# Mutating an antibody Fv against a Xanthomonadaceae glutathione peroxidase

The target was glutathione peroxidase from Xanthomonadaceae: MSDTPPDRLAVNPQSPFHDADVLARGVGVRFNGIERDDVEEYSVSEGWIRVQAGKARDRRGNPMTLKLKGTVEPYFLAAK

The starting Fv, numbered sequentially along each chain, was: VH: QVQLQQSGSEMARPGASVKLPCKASGDTITSSATHWVKQRHGHGPEWIGNIYPGDGDTNYAEKFKNKVTLTVDRSSRTVYMHLSRLTSEDSAVYYCTRKHGLSGLAYWGQGTSLTVSS VL: DILMTQTPLSLPVSLGDQASISCRSSQNLVDSEGLTYLEWYLQRPGQSPKLLIYKATVRASGVPDRFSGSGSGTDFTLKISRVEAEDLGIYYCFQSFQTPYTFGGGTKLEIK

The two are predicted to dock like this:
């Protein structure tokens, strides 16, 4: 049907924007024209991506994410 | 689309040092880490550490802190793993790997087989 | 360090069988947002590991739907609904919740 991924997508299974079938097709993201390989959630219409924040941890020691504002272009990965 | 290019084989003498490259192909400006994994013949993989190529931040497993140093050369898009004071225990296949898109560690180099022998 | 314990060590099967592999972590792998930092890899002889499942339940791109992951917290399972010859090899679970990241000891899926 659609050749583009949905407007919003999350890897978190508890998110209402999680879609295992879409994720299984392989989804890449260009952010501000540059491919990103660290995206855990995005919104095209709201213009942001959520990425893992490197070494950063919250007060409980858990991994943290950062939300970055910009132009989001998701695409399905080409078969290779 | 991204491939991680590693050398196929490296040989070294005990006591020496070696520098193992991992070069990413394609366009890359990325904040995602490159991870390194050691696998001795007949054994399971073992995480060594990682490096974030954007700012050079590193994490190491404690057992590798005095053995391994990870560096990045952004201009050549190459991450290096430096191993020092080599012994026969360092003979192994060393993989580099990283995430792609919204997945886990989906890109793996073919591995570098390091042989340390007198 | 988080210890990852896999059972069984060896899992002999016939082609077409269902297979089930267990992984237990010494600590909870779920963060405050509900993300689970557990992955499954297959390593075929002479090859690099291949990502099968991430975030405990999400199939990686190109992985057949006969593979499924389940569990949360500390107990995780990988299931293969109908084993094929290409599925033979050693399966590893892996946690990326806390450094040093750690692999399980492996489960060898092999022909009876």
């Amino acid at each position: 049907m659609s050749d583009t991924p949905p407007d919003r997508l999350a890897v978190n299974p508890q998110s209402p924007f999680h879609d295992a079938d879409v994720l299984a097709r392989g989804v890449g993201v260009r952010f501000n024209g540059i491919e990103r390989d660290d995206v855990e959630e995005y919104s095209v219409s709201e213009g942001w991506i959520r990425v893992q924040a490197g070494k950063a941890r919250d007060r409980r020691g858990n991994p943290m994410t950062l939300k970055l504002k910009g132009t989001v272009e998701p695409y399905f990965l080409a078969a290779k | 689309q991204v491939q991680l290019q590693q050398s196929g084989s490296e040989m070294a003498r005990p006591g020496a040092s070696v520098k193992l490259p991992c070069k990413a192909s394609g366009d890359t400006i990325t904040s995602s880490a490159t991870h390194w994994v050691k696998q001795r013949h007949g054994h399971g993989p073992e995480w060594i550490g990682n490096i974030y190529p954007g700012d050079g931040d590193t994490n190491y497993a404690e057992k590798f802190k005095n053995k391994v140093t990870l560096t990045v050369d952004r201009s050549s898009r190459t991450v290096y793993m430096h191993l020092s004071r080599l012994t026969s225990e360092d003979s192994a296949v060393y993989y580099c790997t990283r995430k792609h898109g919204l997945s886990g560690l989906a890109y793996w180099g073919q591995g570098t087989s390091l042989t340390v022998s007198s | 360090d988080i210890l990852m314990t896999q059972t069984p060590l060896s899992l002999p099967v016939s082609l077409g069988d269902q297979a089930s592999i267990s992984c237990r972590s010494s600590q909870n792998l779920v963060d405050s947002e509900g993300l689970t930092y557990l992955e499954w890899y297959l390593q075929r002889p002479g090859q690099s590991p291949k990502l099968l499942i991430y975030k405990a339940t999400v199939r990686a791109s190109g992985v057949p739907d006969r593979f499924s992951g389940s569990g949360s917290g500390t107990d995780f399972t990988l299931k293969i609904s109908r084993v094929e010859a290409e599925d033979l090899g050693i399966y590893y679970c892996f946690q990326s919740f806390q450094t040093p990241y750690t692999f399980g000891g492996g489960t060898k899926l092999e022909i009876k």

All structures and outcomes here were computed rather than measured, so real binding may differ.

## 1. Light-chain D31N

The binder bearing light-chain D31N was predicted to stick to the target better than the starting design. The aspartate had only grazed target N62 and P63, whereas asparagine hydrogen-bonded to the P63 backbone. Its amide can donate to a backbone carbonyl, which a charged carboxylate cannot, and that probably helped. Nearby, light-chain E33 gained hydrogen bonds to target T65. The mutation was carried forward.

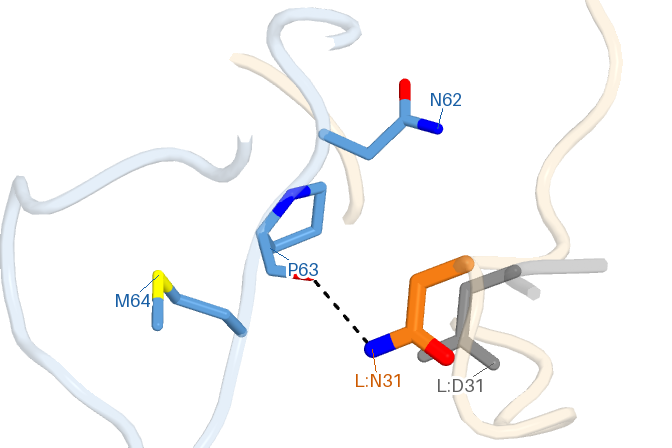
Light-chain D31N, with the old side chain gray, the new one orange, and target N62, P63 and M64 blue. The close-ups each come from a single predicted structure, whose polar contacts are dashed; a bond that most other predictions lack is treated as absent in the text.

## 2. Heavy-chain I29H, S31F and L102A

The heavy-chain I29H, S31F and L102A variant lost predicted affinity against the best design so far and was dropped. In CDR-H3, L102 had rested against target V11, L23, V27 and V39, while alanine reached only V11 and E40. Uncovering that hydrophobic patch was a plausible cost, though it was not tested alone. Heavy-chain F31 added contacts with target D37 and D38, and position 29 had no steady partner before or after.

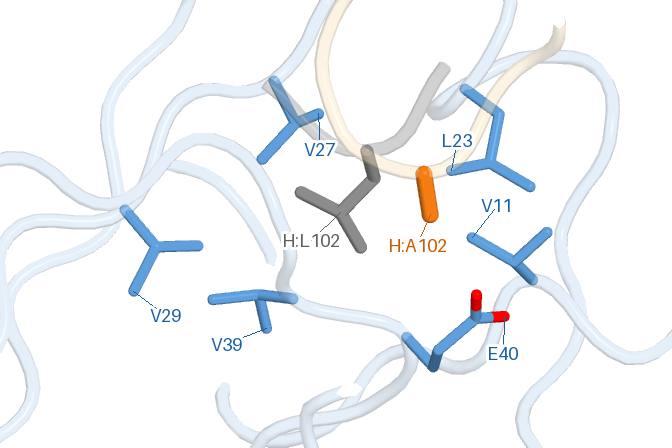
Heavy-chain L102A beside target V11, L23, V27, V29, V39 and E40.

## 3. Light-chain Y37H

Put simply, light-chain Y37H made the modelled binder stick less tightly. This CDR-L1 tyrosine had leaned on target P63, but the smaller, more polar histidine only brushed target E40 and Q52, apparently a poor substitute against the proline ring. Heavy-chain T30 and S32 also lost hydrogen bonds to target D37, although heavy-chain A33 gained one. The tyrosine stayed.

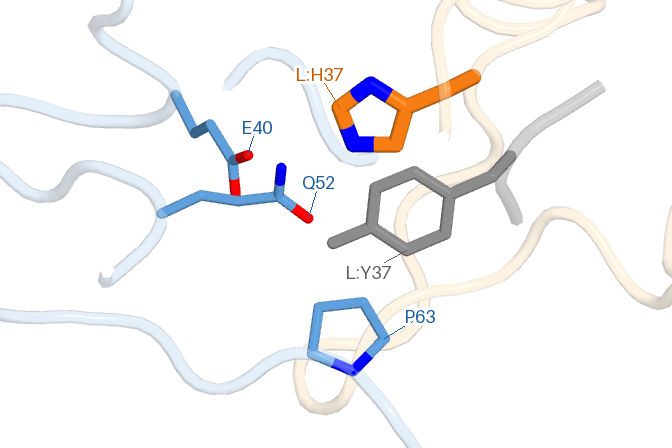
Light-chain Y37H with target E40, Q52 and P63.

## 4. Light-chain N31V

With light-chain N31V, the binder was expected to hold the target less well than the best design so far. Valine still touched target P63, but its hydrocarbon side chain could not hydrogen-bond to the backbone. This supported the idea that the position needed a donor more than simple contact, and asparagine was retained.

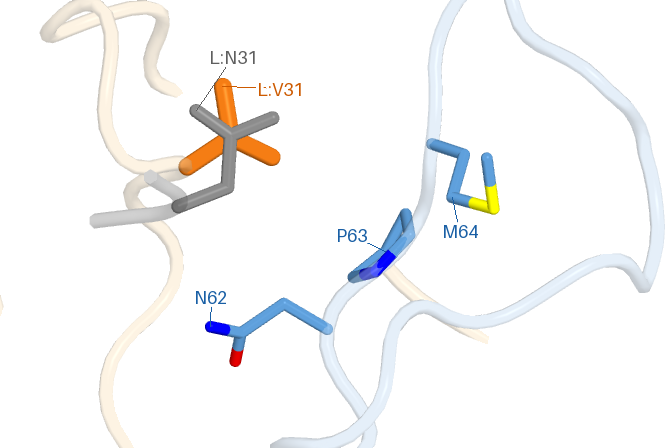
Light-chain N31V next to target N62, P63 and M64.

## 5. Heavy-chain S31E and light-chain V30P

The variant combining heavy-chain S31E and light-chain V30P lost computed affinity. Heavy-chain position 31 traded contact with target R36 for I34, and the proline, replacing a valine with no steady contact, scarcely reached target N62. Light-chain N31 and E33 lost their bonds to the target backbone, perhaps because proline constrained CDR-L1. Either mutation could have been responsible, and neither was kept.

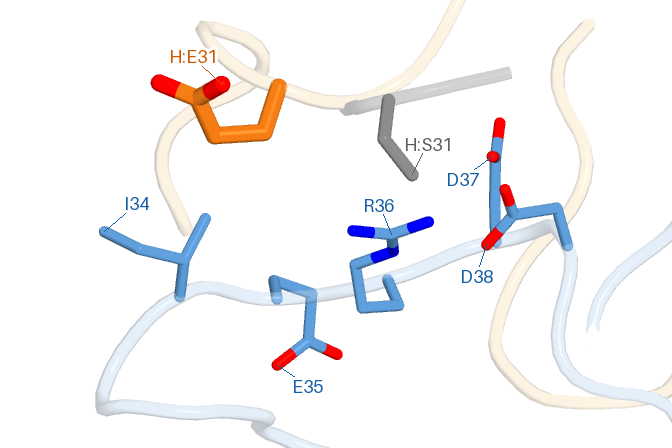
Heavy-chain S31E along target residues I34 to D38.

## 6. Light-chain L35S

Light-chain L35S left the binder sticking about as before in the prediction. The CDR-L1 leucine had lain against target N12, and serine made only glancing contact with N12 and E40. Since so small and polar a replacement was tolerated, leucine had probably contributed little. The mutation was not adopted.

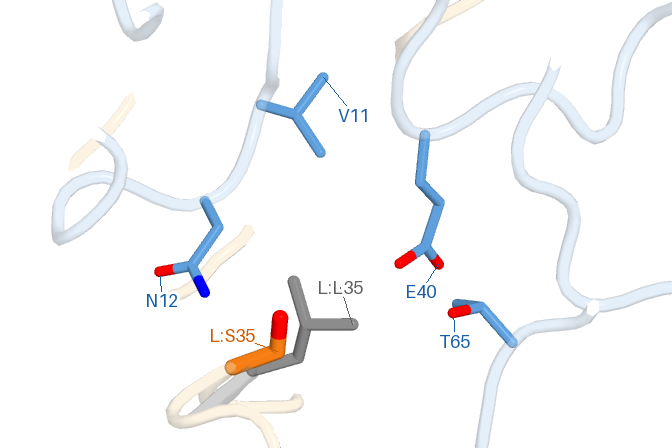
Light-chain L35S near target V11, N12, E40 and T65.

## 7. Heavy-chain G101N and light-chain L35Y

The binder bearing heavy-chain G101N and light-chain L35Y was predicted to stick better than the best design so far. The CDR-H3 glycine had only skimmed the surface. Asparagine made a main-chain hydrogen bond with the target D37 backbone and used its side chain to bond to target E40 and the D38 backbone. A neutral amide suits such an acidic stretch because it donates hydrogen bonds without adding negative charge.

The larger tyrosine kept the contact with target N12 and extended to E40 and T65. Both mutations were carried forward, though their separate contributions were unknown.

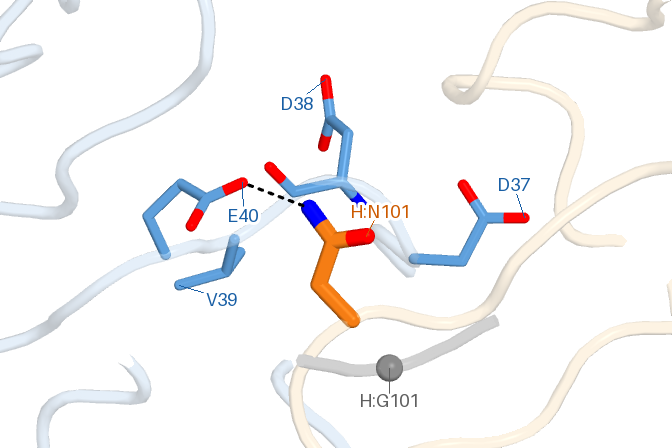
Heavy-chain G101N with target D37 to E40, the old binder laid onto the new pose.

## 8. Light-chain F97V and T99W

The light-chain F97V and T99W variant lost a great deal of predicted affinity and was discarded. In CDR-L3, F97 had covered target N62 and P63, while valine reached only N62. Tryptophan settled against target R57, which threonine had hardly met, and light-chain Y37 lost its hydrogen bond to target Q52. Removing an aromatic ring from the proline may have hurt, but so may the added bulk of tryptophan.

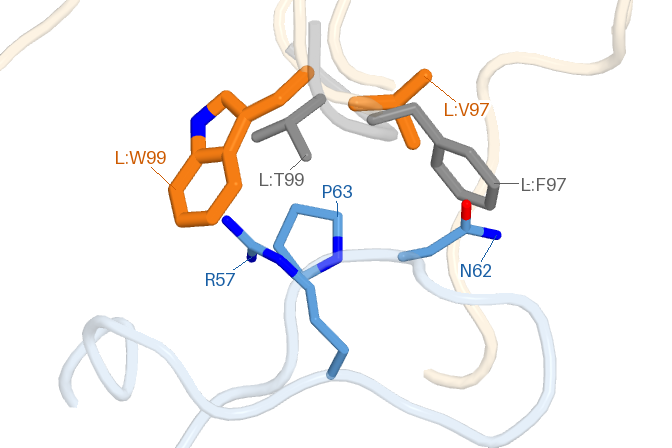
Light-chain F97V and T99W with target R57, N62 and P63.

## 9. Heavy-chain S103Q with light-chain Y35F and K55R

Together, heavy-chain S103Q and light-chain Y35F and K55R made the modelled binder stick far less tightly. Glutamine loosened the contact with target G26. Phenylalanine kept the tyrosine's partners, and arginine preserved both the contact with target V11 and the salt bridge to target E40. Heavy-chain N101 lost its main-chain bond with target D37, but other bonds formed, so the contacts did not explain a drop this large. None of the mutations was kept.

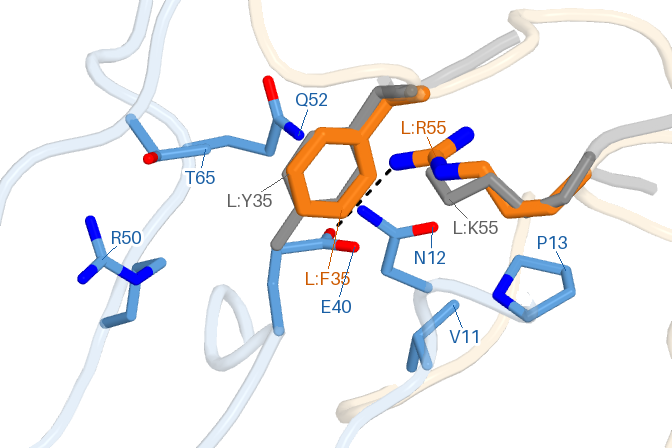
Light-chain Y35F and K55R among target residues including V11, N12, E40 and T65.

## 10. Light-chain S61M

The binder carrying light-chain S61M was expected to stick about as well as the best design so far. The CDR-L2 serine had just reached target A24, while the longer methionine lay along target R25 and G26. Meanwhile heavy-chain L102 lost touch with target L9. The added contact brought no clear net benefit, and serine remained.

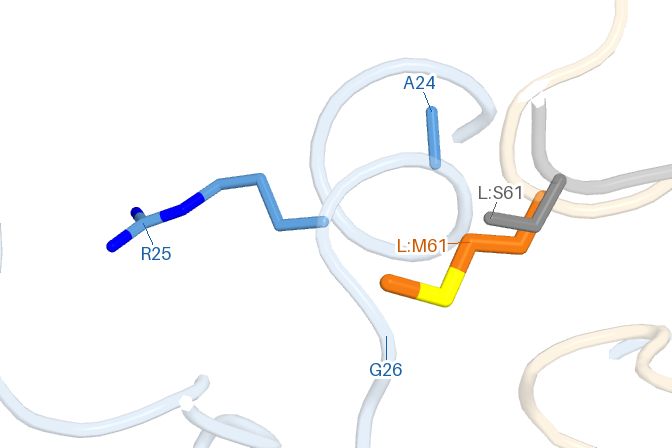
Light-chain S61M beside target A24, R25 and G26.

## 11. Heavy-chain S103L

The heavy-chain S103L variant roughly kept its predicted affinity and was not adopted. Leucine retained the serine's contact with target G26 and added V27 and L77. However, neighboring heavy-chain L102 came away from target L9 and Y42, so hydrophobic contact gained at one position may have been paid for at the next.

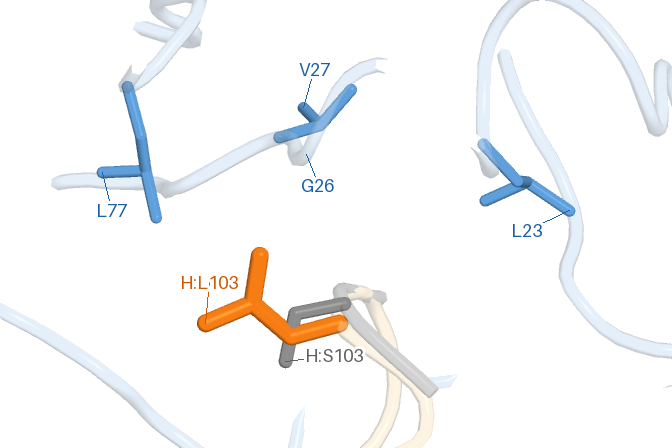
Heavy-chain S103L with target L23, G26, V27 and L77.

## 12. Heavy-chain S31E and light-chain N31T

In short, heavy-chain S31E with light-chain N31T weakened the computed binding, and the pair was dropped. Glutamate added contact with target R36 but also sat against the like-charged D38. Threonine touched target P63 without the asparagine's hydrogen bond to its backbone, and light-chain Y37 let go of target Q52. The missing P63 bond echoed light-chain N31V, though the glutamate could have shared the blame.

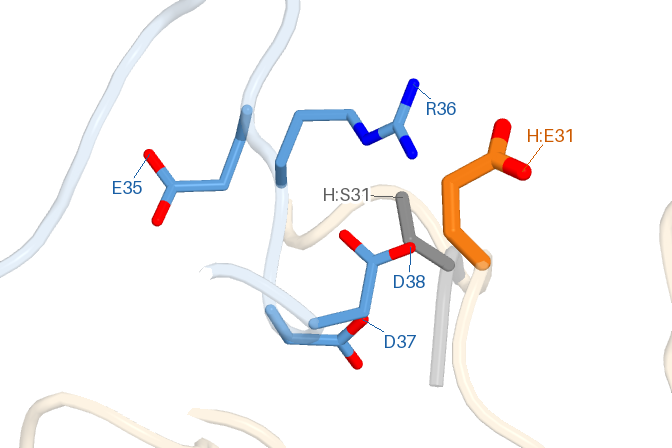
Heavy-chain S31E near target E35, R36, D37 and D38.

## 13. Heavy-chain N59D with light-chain S32N and Y37K

The binder bearing heavy-chain N59D and light-chain S32N and Y37K was predicted to stick far worse than the best design so far. The aspartate turned a contact with target K55 into a salt bridge, and the asparagine bonded to the target R60 backbone. Lysine, however, found no steady partner where tyrosine had engaged target Q52 and P63, and heavy-chain S32 lost its bonds to target D37. Those losses probably outweighed the gains, and the variant was set aside.

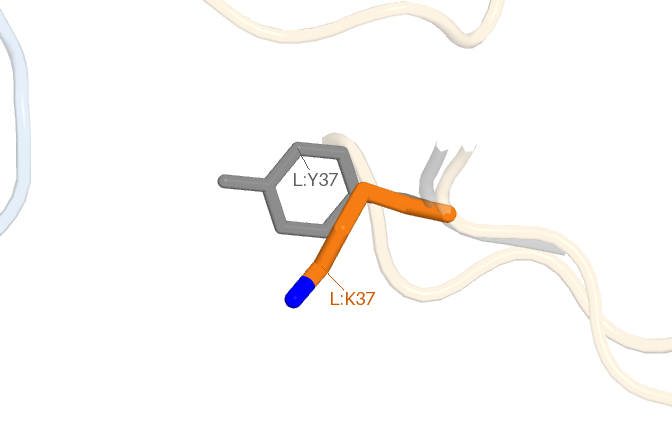
Light-chain Y37K, the old binder laid onto the new pose, with no target residue close enough to draw.

## 14. Light-chain Y37L

The light-chain Y37L variant suffered a large loss of predicted affinity and was rejected. Leucine made no lasting target contact, giving up the hydrogen bond to Q52 and the packing against Q52 and P63. Light-chain N31 and F97 also lost their interactions with target P63. Hydrophobicity alone seemed insufficient here, and the tyrosine's ring and hydroxyl likely helped hold the whole cluster in place.

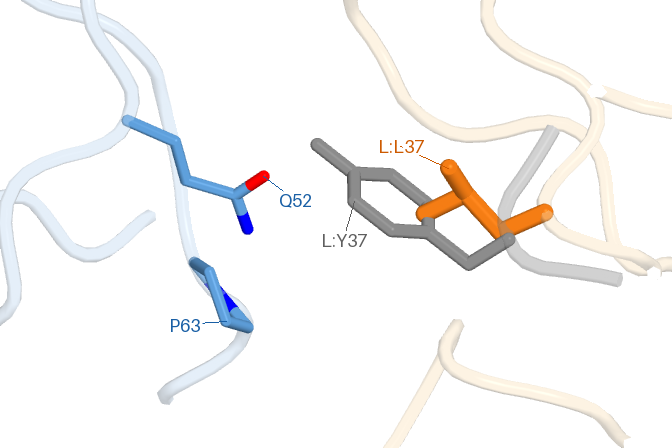
Light-chain Y37L with target Q52 and P63.

## 15. Heavy-chain H100Y and L102F with light-chain S61M

Put simply, heavy-chain H100Y and L102F with light-chain S61M made the modelled binder stick more tightly. Phenylalanine kept most of the leucine's hydrophobic partners, lost target V29, added L23 and E40, and formed a main-chain bond with V39. Tyrosine kept the histidine's contact with target D37 and reached L77, which methionine also touched along with target A24, R25 and G26.

Heavy-chain K99 gained a salt bridge to target E40 as heavy-chain N101 lost its bond there. Fuller coverage of the hydrophobic surface was a reasonable explanation for the gain. Light-chain S61M had been neutral alone, which pointed to the aromatic mutations or the combination. All three were carried forward.

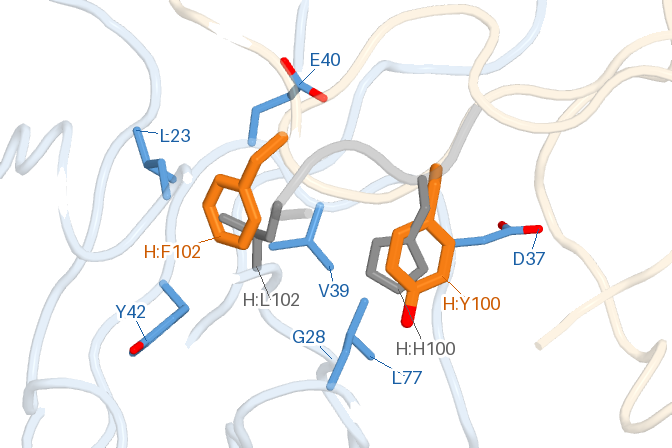
Heavy-chain L102F and H100Y with target residues including L23, D37, V39, E40, Y42 and L77.

## 16. Heavy-chain T58V with light-chain S32L and T99I

With heavy-chain T58V and light-chain S32L and T99I, the binder was expected to stick about as well as the best design so far. Valine kept the threonine's bond to target K55, which ran through the binder's backbone. Leucine spread over target D58, R59 and R60, where serine had only grazed D58, and isoleucine just reached target R57. That charged loop probably offered little reward for hydrophobic side chains. The mutations were not kept.

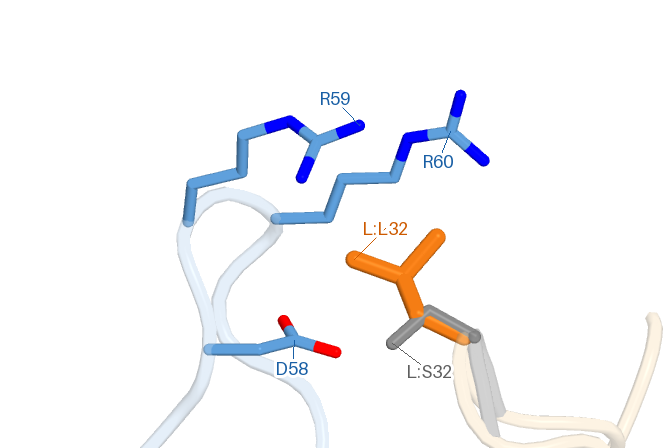
Light-chain S32L beside target D58, R59 and R60.

## 17. Heavy-chain T30Y

The heavy-chain T30Y variant kept about the same computed affinity. The CDR-H1 threonine had hydrogen-bonded to target D37, which tyrosine only brushed. That bond appeared dispensable, perhaps because other heavy-chain residues still held the aspartate. The threonine was left in place.

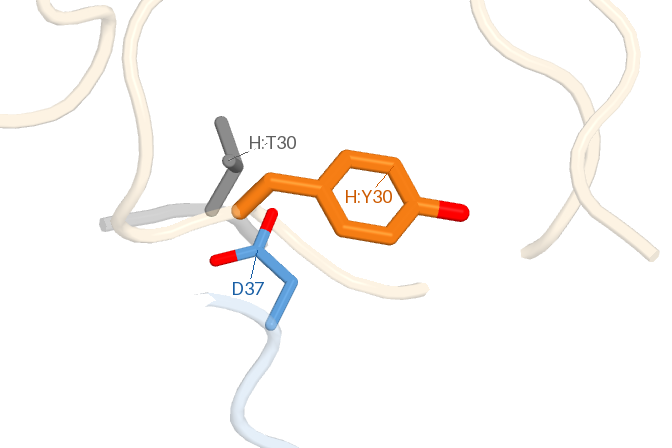
Heavy-chain T30Y next to target D37.

## The best design and what the predictions favored

Variant 15 was the best overall, with a confidently modelled interface and far better predicted binding than the start. It carried heavy-chain H100Y, G101N and L102F and light-chain D31N, L35Y and S61M.

Its sequence was: VH: QVQLQQSGSEMARPGASVKLPCKASGDTITSSATHWVKQRHGHGPEWIGNIYPGDGDTNYAEKFKNKVTLTVDRSSRTVYMHLSRLTSEDSAVYYCTRKYNFSGLAYWGQGTSLTVSS VL: DILMTQTPLSLPVSLGDQASISCRSSQNLVNSEGYTYLEWYLQRPGQSPKLLIYKATVRAMGVPDRFSGSGSGTDFTLKISRVEAEDLGIYYCFQSFQTPYTFGGGTKLEIK

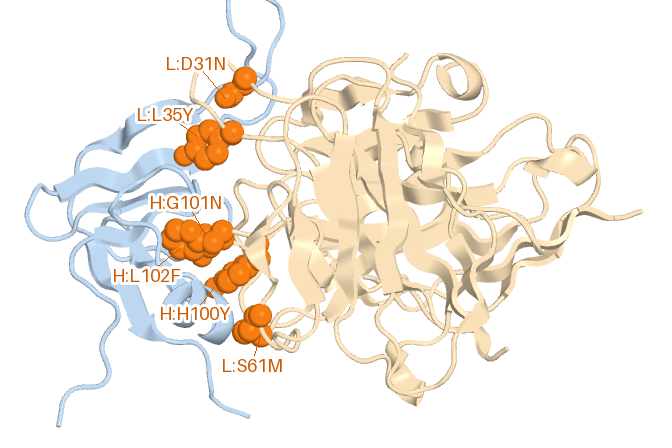
The whole final complex, with the target pale blue, the binder pale orange and the side chains that differ from the start as orange spheres.

The clearest preferences lay around target P63 and Q52. There the predictions favored asparagine at light-chain 31 as a donor to the backbone, and tyrosine at light-chain 37 for packing and hydrogen bonding. Light-chain F97 probably belonged to the same aromatic cluster.

On the less direct evidence of combined mutations, they favored a large hydrophobic residue at heavy-chain 102 over target L9, V11, L23, V27, V39 and Y42, and a neutral amide at heavy-chain 101 along the target backbone from R36 to V39. Tyrosines at heavy-chain 100 and light-chain 35 widened the contact, while heavy-chain K99 paired with target E40.

The predictions argued against replacing light-chain N31 or Y37 and, less certainly, against shrinking heavy-chain 102 or light-chain 97 or placing glutamate at heavy-chain 31 beside the target's acidic stretch. Extra contact at the rim did little on its own, so the favored binder was one that covered the hydrophobic patch, satisfied the exposed backbone and kept its aromatic rings around target P63.